User: The target is the ribonuclease P protein component.

Target sequence: MSSRDEEPEAEKSSPHKKKRREDVLRYQKDFDRVYRKGKSVGDRYVVVFCLKNNLDHNRISFLASKKVGNSVRRNRARRLMKEAMRLSGMRLPCGYDFVIIARNTIDGAKCQQVQKSLESAFRRTGVLKEVK

Starting minibinder: NPDGFTPESMSAQILISLLQAVIKFLEETAERKGSKDLAAKTAALAAEHDRIRDSGDSDRVKARKLLALFDKLMDLVDAL

Structure prediction before any mutation:
């Protein structure tokens, strides 16, 4: 029997699809593309870089430099941004890569303050206009 | 560490691109604000970026220099 791939249904037959809307941006080529071609928006606590990726999902990475503080403070800043993003309830369109960089002003900020900063930054990128 | 994504873990190539993006953000900001001071400070750091990128240093040495430069660039961002 010859093996034919006449059924290329690499579709979403997986019943566990609950975590497909956002993934982590990890690969050097994808960071490079966002940095070279993406748009940027600065706000009080964050700078947001974004670029359309033409995938069926978003990819996000959060960065904190040494200016935020030591490694404990940097990890806290990243977790704070992730939590603020989750609580925002922003409905992002699919198909974007985001890199979000903490400004040093984030040290000591409350989650709600960071949430408002993220919302303002994302609104000014224009990506929120694509989702109802 | 699964919880941390830090510039210190980035390759020299990613850091080159990251710094280029921050420089571009600062250049655009300087133009929008008409700030010659910001433009001049950004240009000096961009020249340093180019020297590091084009140097004969190993990737490890480049990464250390780029991280130090990233801190200087973020000083400009934080002053906005």
């Amino acid at each position: 029997m010859s093996s034919r791939d006449e059924e290329p249904e690499a579709e979403k037959s997986s019943p566990h699809k609950k975590k497909r809307r956002e993934d982590v941006l990890r690969y050097q080529k994808d960071f490079d593309r966002v940095y070279r071609k993406g748009k940027s928006v600065g706000d009080r606590y964050v700078v947001v870089f974004c670029l359309k990726n033409n995938l069926d999902h978003n990819r996000i990475s959060f960065l904190a430099s040494k200016k935020v503080g030591n490694s404990v403070r940097r990890n806290r800043a990243r977790r704070l941004m992730k939590e603020a993003m989750r609580l925002s309830g922003m409905r992002l369109p699919c198909g974007y890569d985001f890199v979000i960089i903490a400004r040093n002003t984030i040290d000591g900020a409350k989650c709600q303050q960071v949430q408002k900063s993220l919302e303002s930054a994302f609104r000014r990128t224009g990506v929120l206009k694509e989702v109802k | 560490n699964p919880d941390g994504f830090t510039p210190e873990s980035m390759s020299a190539q990613i850091l080159i691109s990251l710094l280029q993006a921050v420089i571009k953000f600062l250049e655009e900001t300087a133009e929008r604000k008409g700030s010659k001071d910001l433009a001049a400070k950004t240009a000096a750091l961009a020249a340093e970026h180019d020297r590091i990128r084009d140097s004969g240093d190993s990737d490890r040495v480049k990464a250390r220099k780029l991280l130090a430069l990233f801190d200087k660039l973020m000083d400009l961002v934080d002053a906005l």

All structures and binding outcomes here are computational predictions, not assay measurements.

What does the swap K24→R in binder helix 1 do?

Expert: It leaves predicted binding essentially unchanged. Lysine only grazes target R36 and G38, whereas arginine hydrogen bonds to their backbones. Those bonds bring no evident gain, so the starting design remains the parent, the best so far and the basis for the next step.

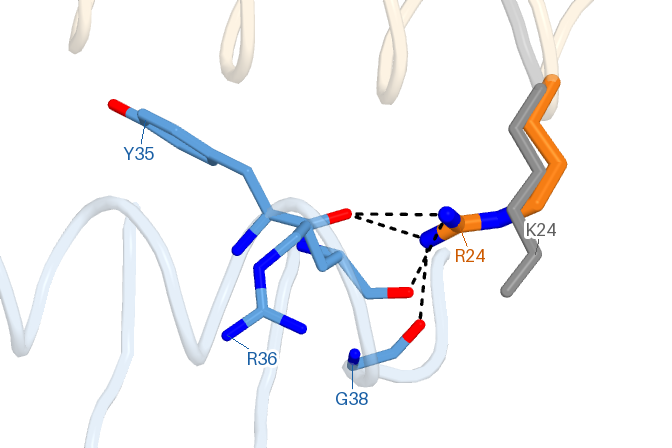
K24→R, with the old side chain gray, the new one orange and target Y35, R36 and G38 blue. These views use one predicted model apiece and draw its polar contacts as dashes; some don't hold up in repeat predictions, and the text doesn't count them.

User: What about D78→N in helix 3?

Expert: This is a far better predicted binder and becomes the parent. Asparagine still contacts target N104 and bonds to its backbone, but loses aspartate's other bonds, including a salt bridge to target R103. The pose shifts: among other changes, binder V22, M74 and L80 gain contacts with target F49, S65 and R103, respectively. The benefit may owe more to that rearrangement than to removing the charge.

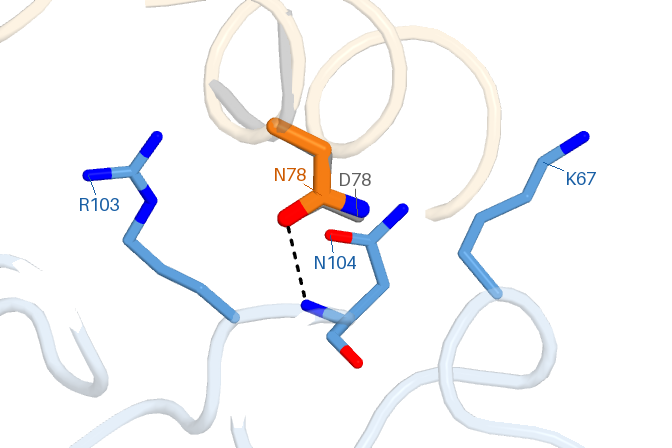
D78→N beside target K67, R103 and N104, with the old binder overlaid on the new pose.

User: How does D71→W, in the same helix, fare?

Expert: It is predicted to impair binding severely. Aspartate hydrogen bonds to the backbone of target K66. Tryptophan lies against target S65, K66 and K67 without that bond, and the binder shifts. Bulk seems a poor substitute for this polar contact, and D71 stays.

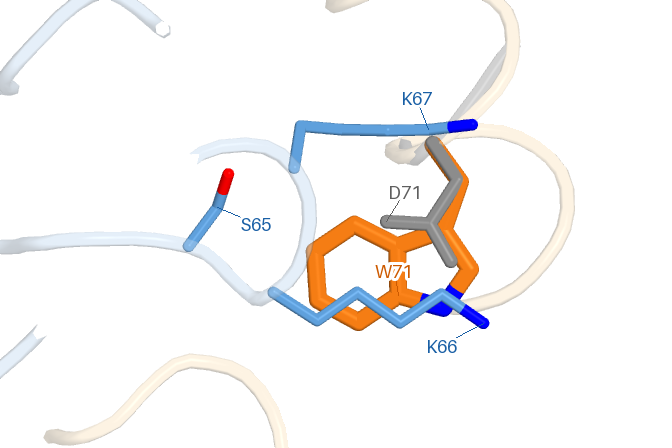
D71→W beside target S65, K66 and K67, with the binders superimposed.

User: And its neighbor, F70→H?

Expert: The result is a much poorer predicted binder. Phenylalanine rests against target S65 and I101, while histidine only skims S65 in a shifted pose. The smaller, more polar ring probably suits the nonpolar isoleucine less well, so the parent keeps F70.

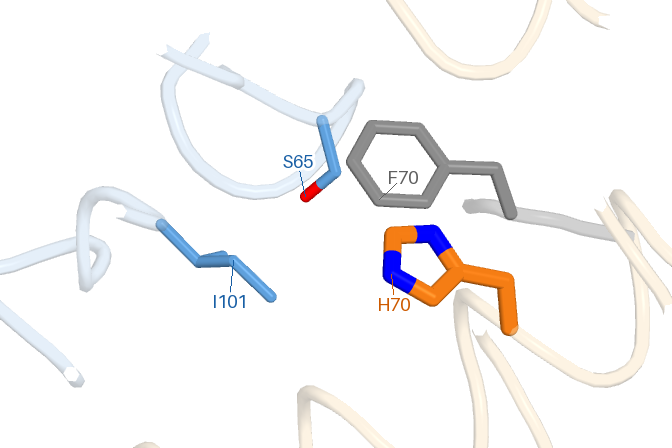
F70→H beside target S65 and I101.

User: What happens with V77→Q, near the end of helix 3?

Expert: That swap is predicted to impair binding and is dropped. Valine sits against target R103 and bonds to it through the binder backbone. Glutamine comes with a different pose, touching target V41, bonding to the backbones of target S40 and G42, and making a backbone bond to target R124. These additions apparently do not make up for leaving the original arrangement.

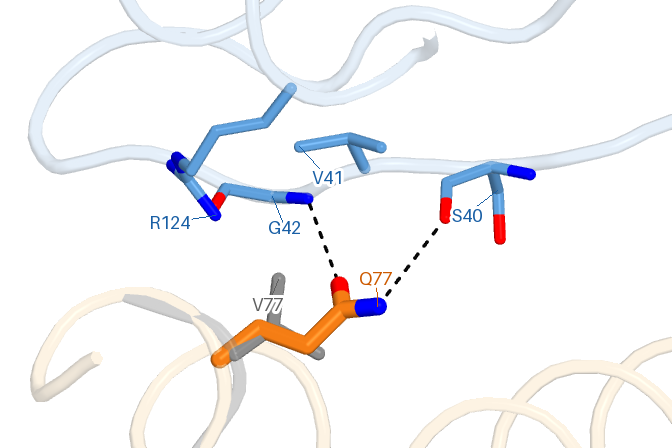
V77→Q beside target S40, V41, G42 and R124, with the old binder overlaid on the new pose.

User: What does F25→L in helix 1 give?

Expert: A far poorer predicted binder, so F25 remains. Its ring spans target S40, G42, V47 and F49, of which leucine reaches only V47. Hydrophobic character alone appears insufficient to cover this patch.

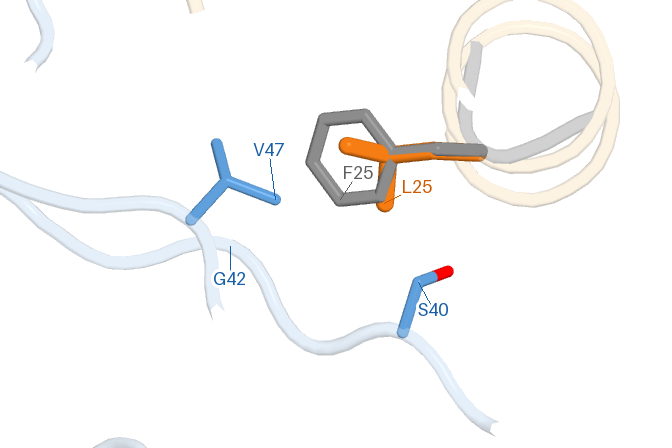
F25→L beside target S40, G42 and V47, with the binders superimposed.

User: How about F5→S, in the binder's opening loop?

Expert: Predicted binding is about the same, and the parent stands. Phenylalanine contacts target S61, whereas serine only brushes target S61 through A64 and R78. The pose shifts, and gains such as a salt bridge from binder E8 to target R74 may offset the lost packing.

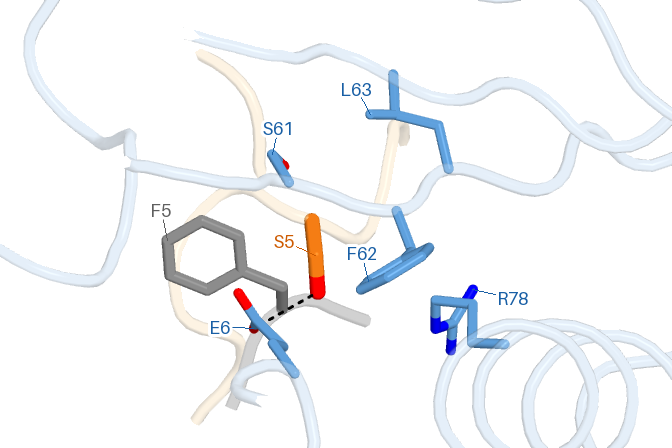
F5→S beside target E6, S61, F62, L63 and R78.

User: What comes of V22→E in helix 1?

Expert: It is predicted to impair binding greatly, so V22 is retained. Valine makes a nonpolar contact with target F49. Glutamate instead forms a salt bridge with target R103, and the binder sits differently. A charge probably fits badly beside the aromatic patch, favoring another orientation.

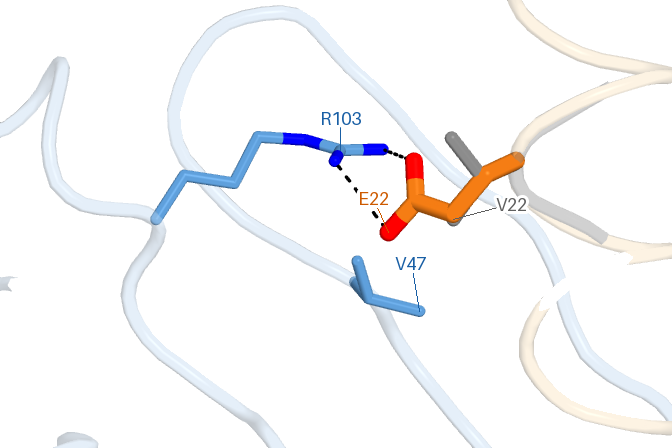
V22→E beside target V47 and R103, with the old binder overlaid on the new pose.

User: And Q20→E, on the same helix?

Expert: This step makes little difference to predicted binding and is not carried forward. Glutamine leans on target Y35, while glutamate finds no lasting partner. As the pose shifts, binder F5 and I14 reach target F31, which may compensate.

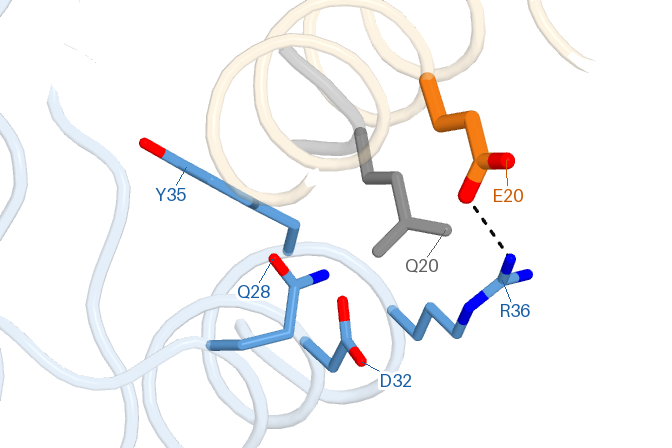
Q20→E beside target Q28, D32, Y35 and R36.

User: What does F25→I do?

Expert: It makes a much poorer predicted binder. Of phenylalanine's four target partners, isoleucine keeps only S40. The pose also shifts, and binder D71 loses its bond to target K66. With leucine faring similarly, the broad, flat ring seems to be what this surface needs, and F25 stays.

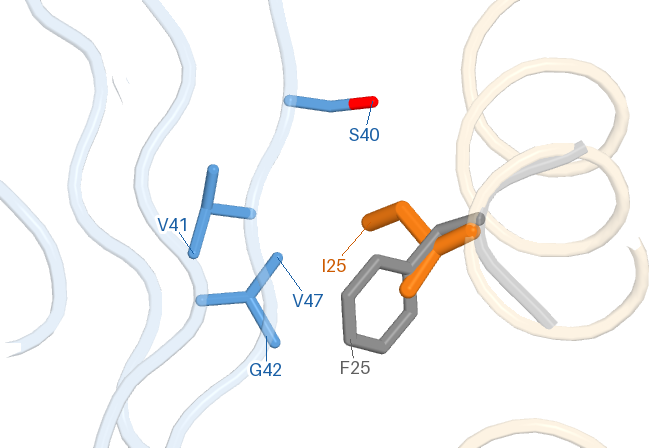
F25→I beside target S40, V41, G42 and V47, with the binders superimposed.

User: How does D3→S in the opening loop turn out?

Expert: Predicted binding hardly changes, so the parent is kept. Aspartate has only a glancing contact with target K82, and serine has no consistent partner, suggesting that this position contributes little.

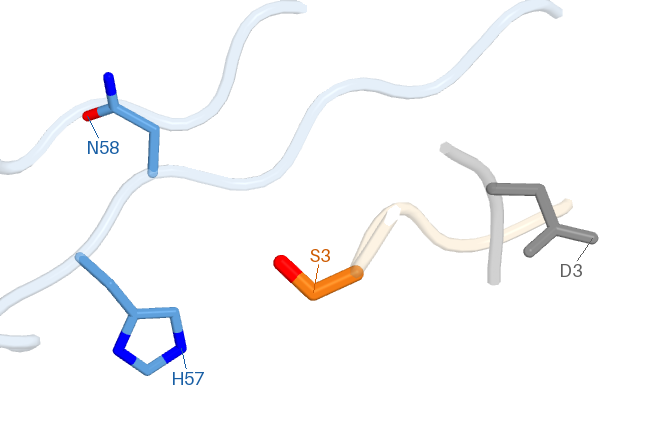
D3→S with target H57 and N58, the binders superimposed.

User: What about P7→V, in that loop too?

Expert: It is predicted to improve binding and joins N78 in the parent. Proline rests on target L63, while valine only grazes target L63 and A64, so the contacts do not explain the gain. Replacing proline might let the loop backbone settle more comfortably.

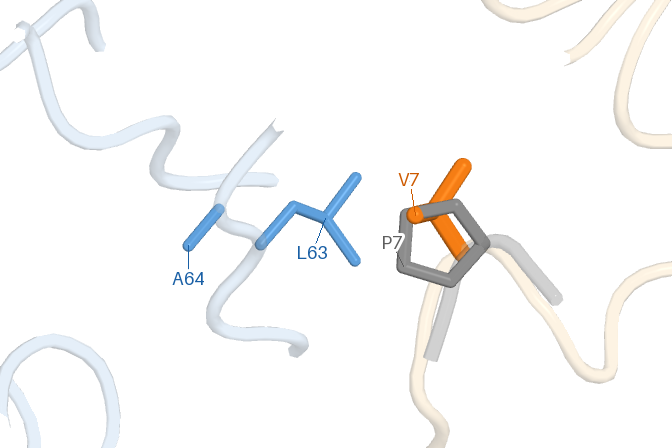
P7→V beside target L63 and A64.

User: What is the effect of A21→M in helix 1?

Expert: The design is a far better predicted binder and becomes the parent. Alanine contacts only target F49, whereas methionine reaches target F31, V34, Y35, F49 and V99. Its long, flexible, nonpolar side chain probably fills space that alanine leaves empty. The pose shifts too, moving binder F5 from target S61 to target V24, R26 and F31.

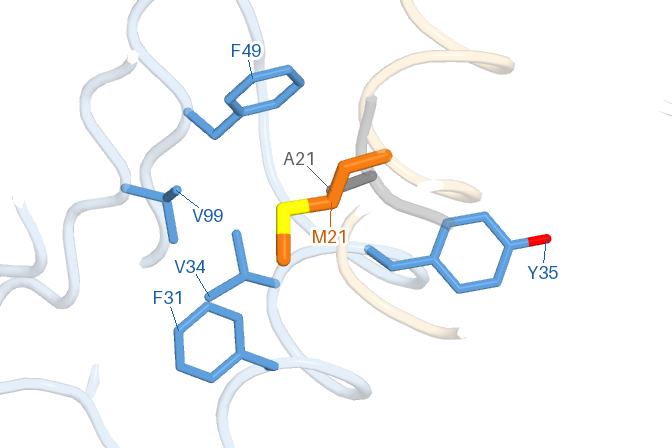
A21→M beside target F31, V34, Y35, F49 and V99.

User: And V77→R in helix 3?

Expert: This swap is predicted to impair binding sharply and is set aside. Valine packs against target R103 and makes a backbone bond to it, but the arginine variant cannot be placed reliably, so its contacts are unknown. Since glutamine also does worse, long polar side chains may fit poorly here, with charge repulsion a possible added cost for arginine.

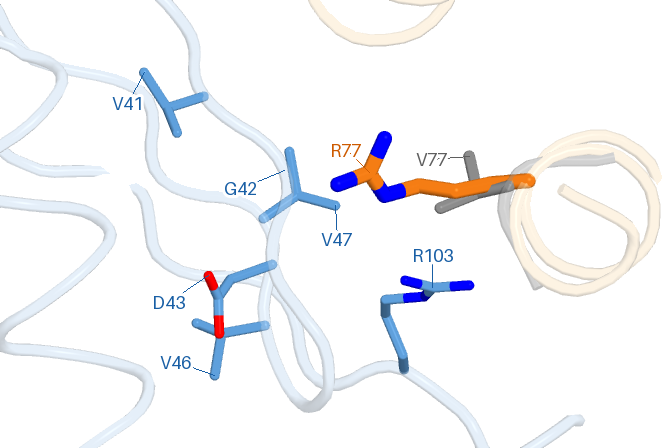
V77→R overlaid on the earlier design's pose, beside target V41, G42, D43, V46, V47 and R103.

User: What does N1→D do at the binder's amino terminus?

Expert: Predicted binding stays level, and the parent keeps N1. Asparagine lightly brushes target K82, while aspartate rests against target R21. Trading one contact for another at the tip of the chain seems to matter little.

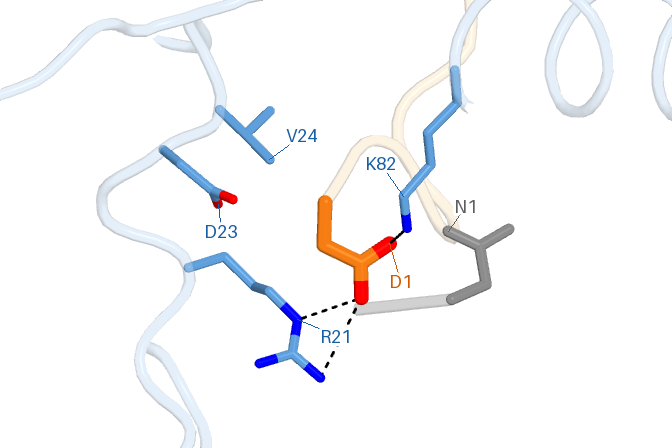
N1→D beside target R21, D23, V24 and K82, with the binders superimposed.

User: What about N78→D, restoring the starting residue in helix 3?

Expert: It is about as good a predicted binder as the parent, which keeps N78. Both residues contact target R103 and N104 with the same backbone hydrogen bonds, and aspartate adds a salt bridge to R103 without evident benefit. Asparagine's earlier advantage therefore seems to depend on context, as the parent now carries V7 and M21 and sits in a shifted pose.

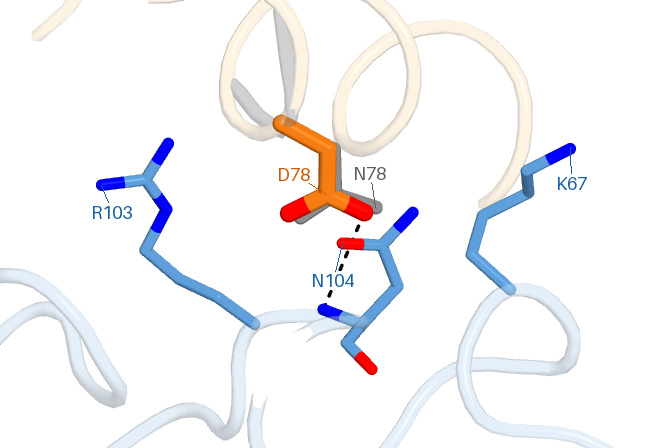
N78→D beside target K67, R103 and N104.

User: Which design is best overall?

Expert: The one carrying P7→V, A21→M and D78→N. It is a far better predicted binder than the start, with a confidently modelled interface.

Its sequence: NPDGFTVESMSAQILISLLQMVIKFLEETAERKGSKDLAAKTAALAAEHDRIRDSGDSDRVKARKLLALFDKLMDLVNAL

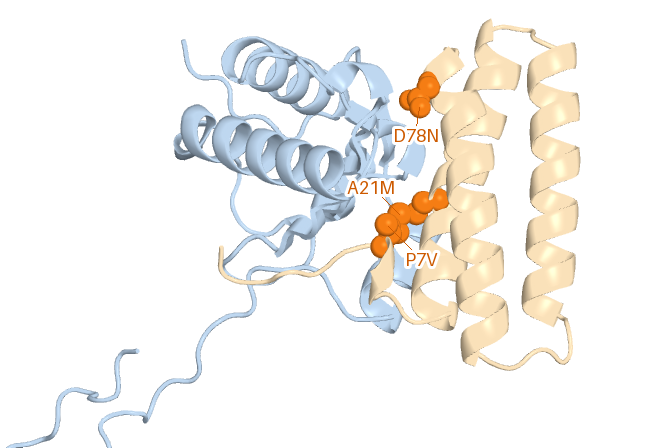
The final complex, with the target pale blue, the binder pale orange and side chains that differ from the start as orange spheres.

User: What does this target want from a binder?

Expert: The predictions favor broad nonpolar packing from binder helix 1. Methionine at position 21 reaches the cluster around target F31, Y35 and F49, while phenylalanine at 25 covers target S40, G42, V47 and F49. In helix 3, they favor phenylalanine at 70 against target S65 and I101, aspartate at 71 bonding to the backbone of target K66, and compact valine at 77 beside target R103. Binder position 78 meets target R103 and N104 and accepts asparagine or aspartate in the final design.

In the opening loop, valine is preferred to proline at 7. The swaps tried at binder positions 1, 3, 5, 20 and 24 make little difference.

The predictions argue against leucine or isoleucine at binder position 25, glutamate at 22, histidine at 70, tryptophan at 71 and long polar side chains at 77. They favor filling the hydrophobic patch while preserving the helix 3 contacts, and an extra hydrogen bond or salt bridge alone is no sign of a better predicted binder.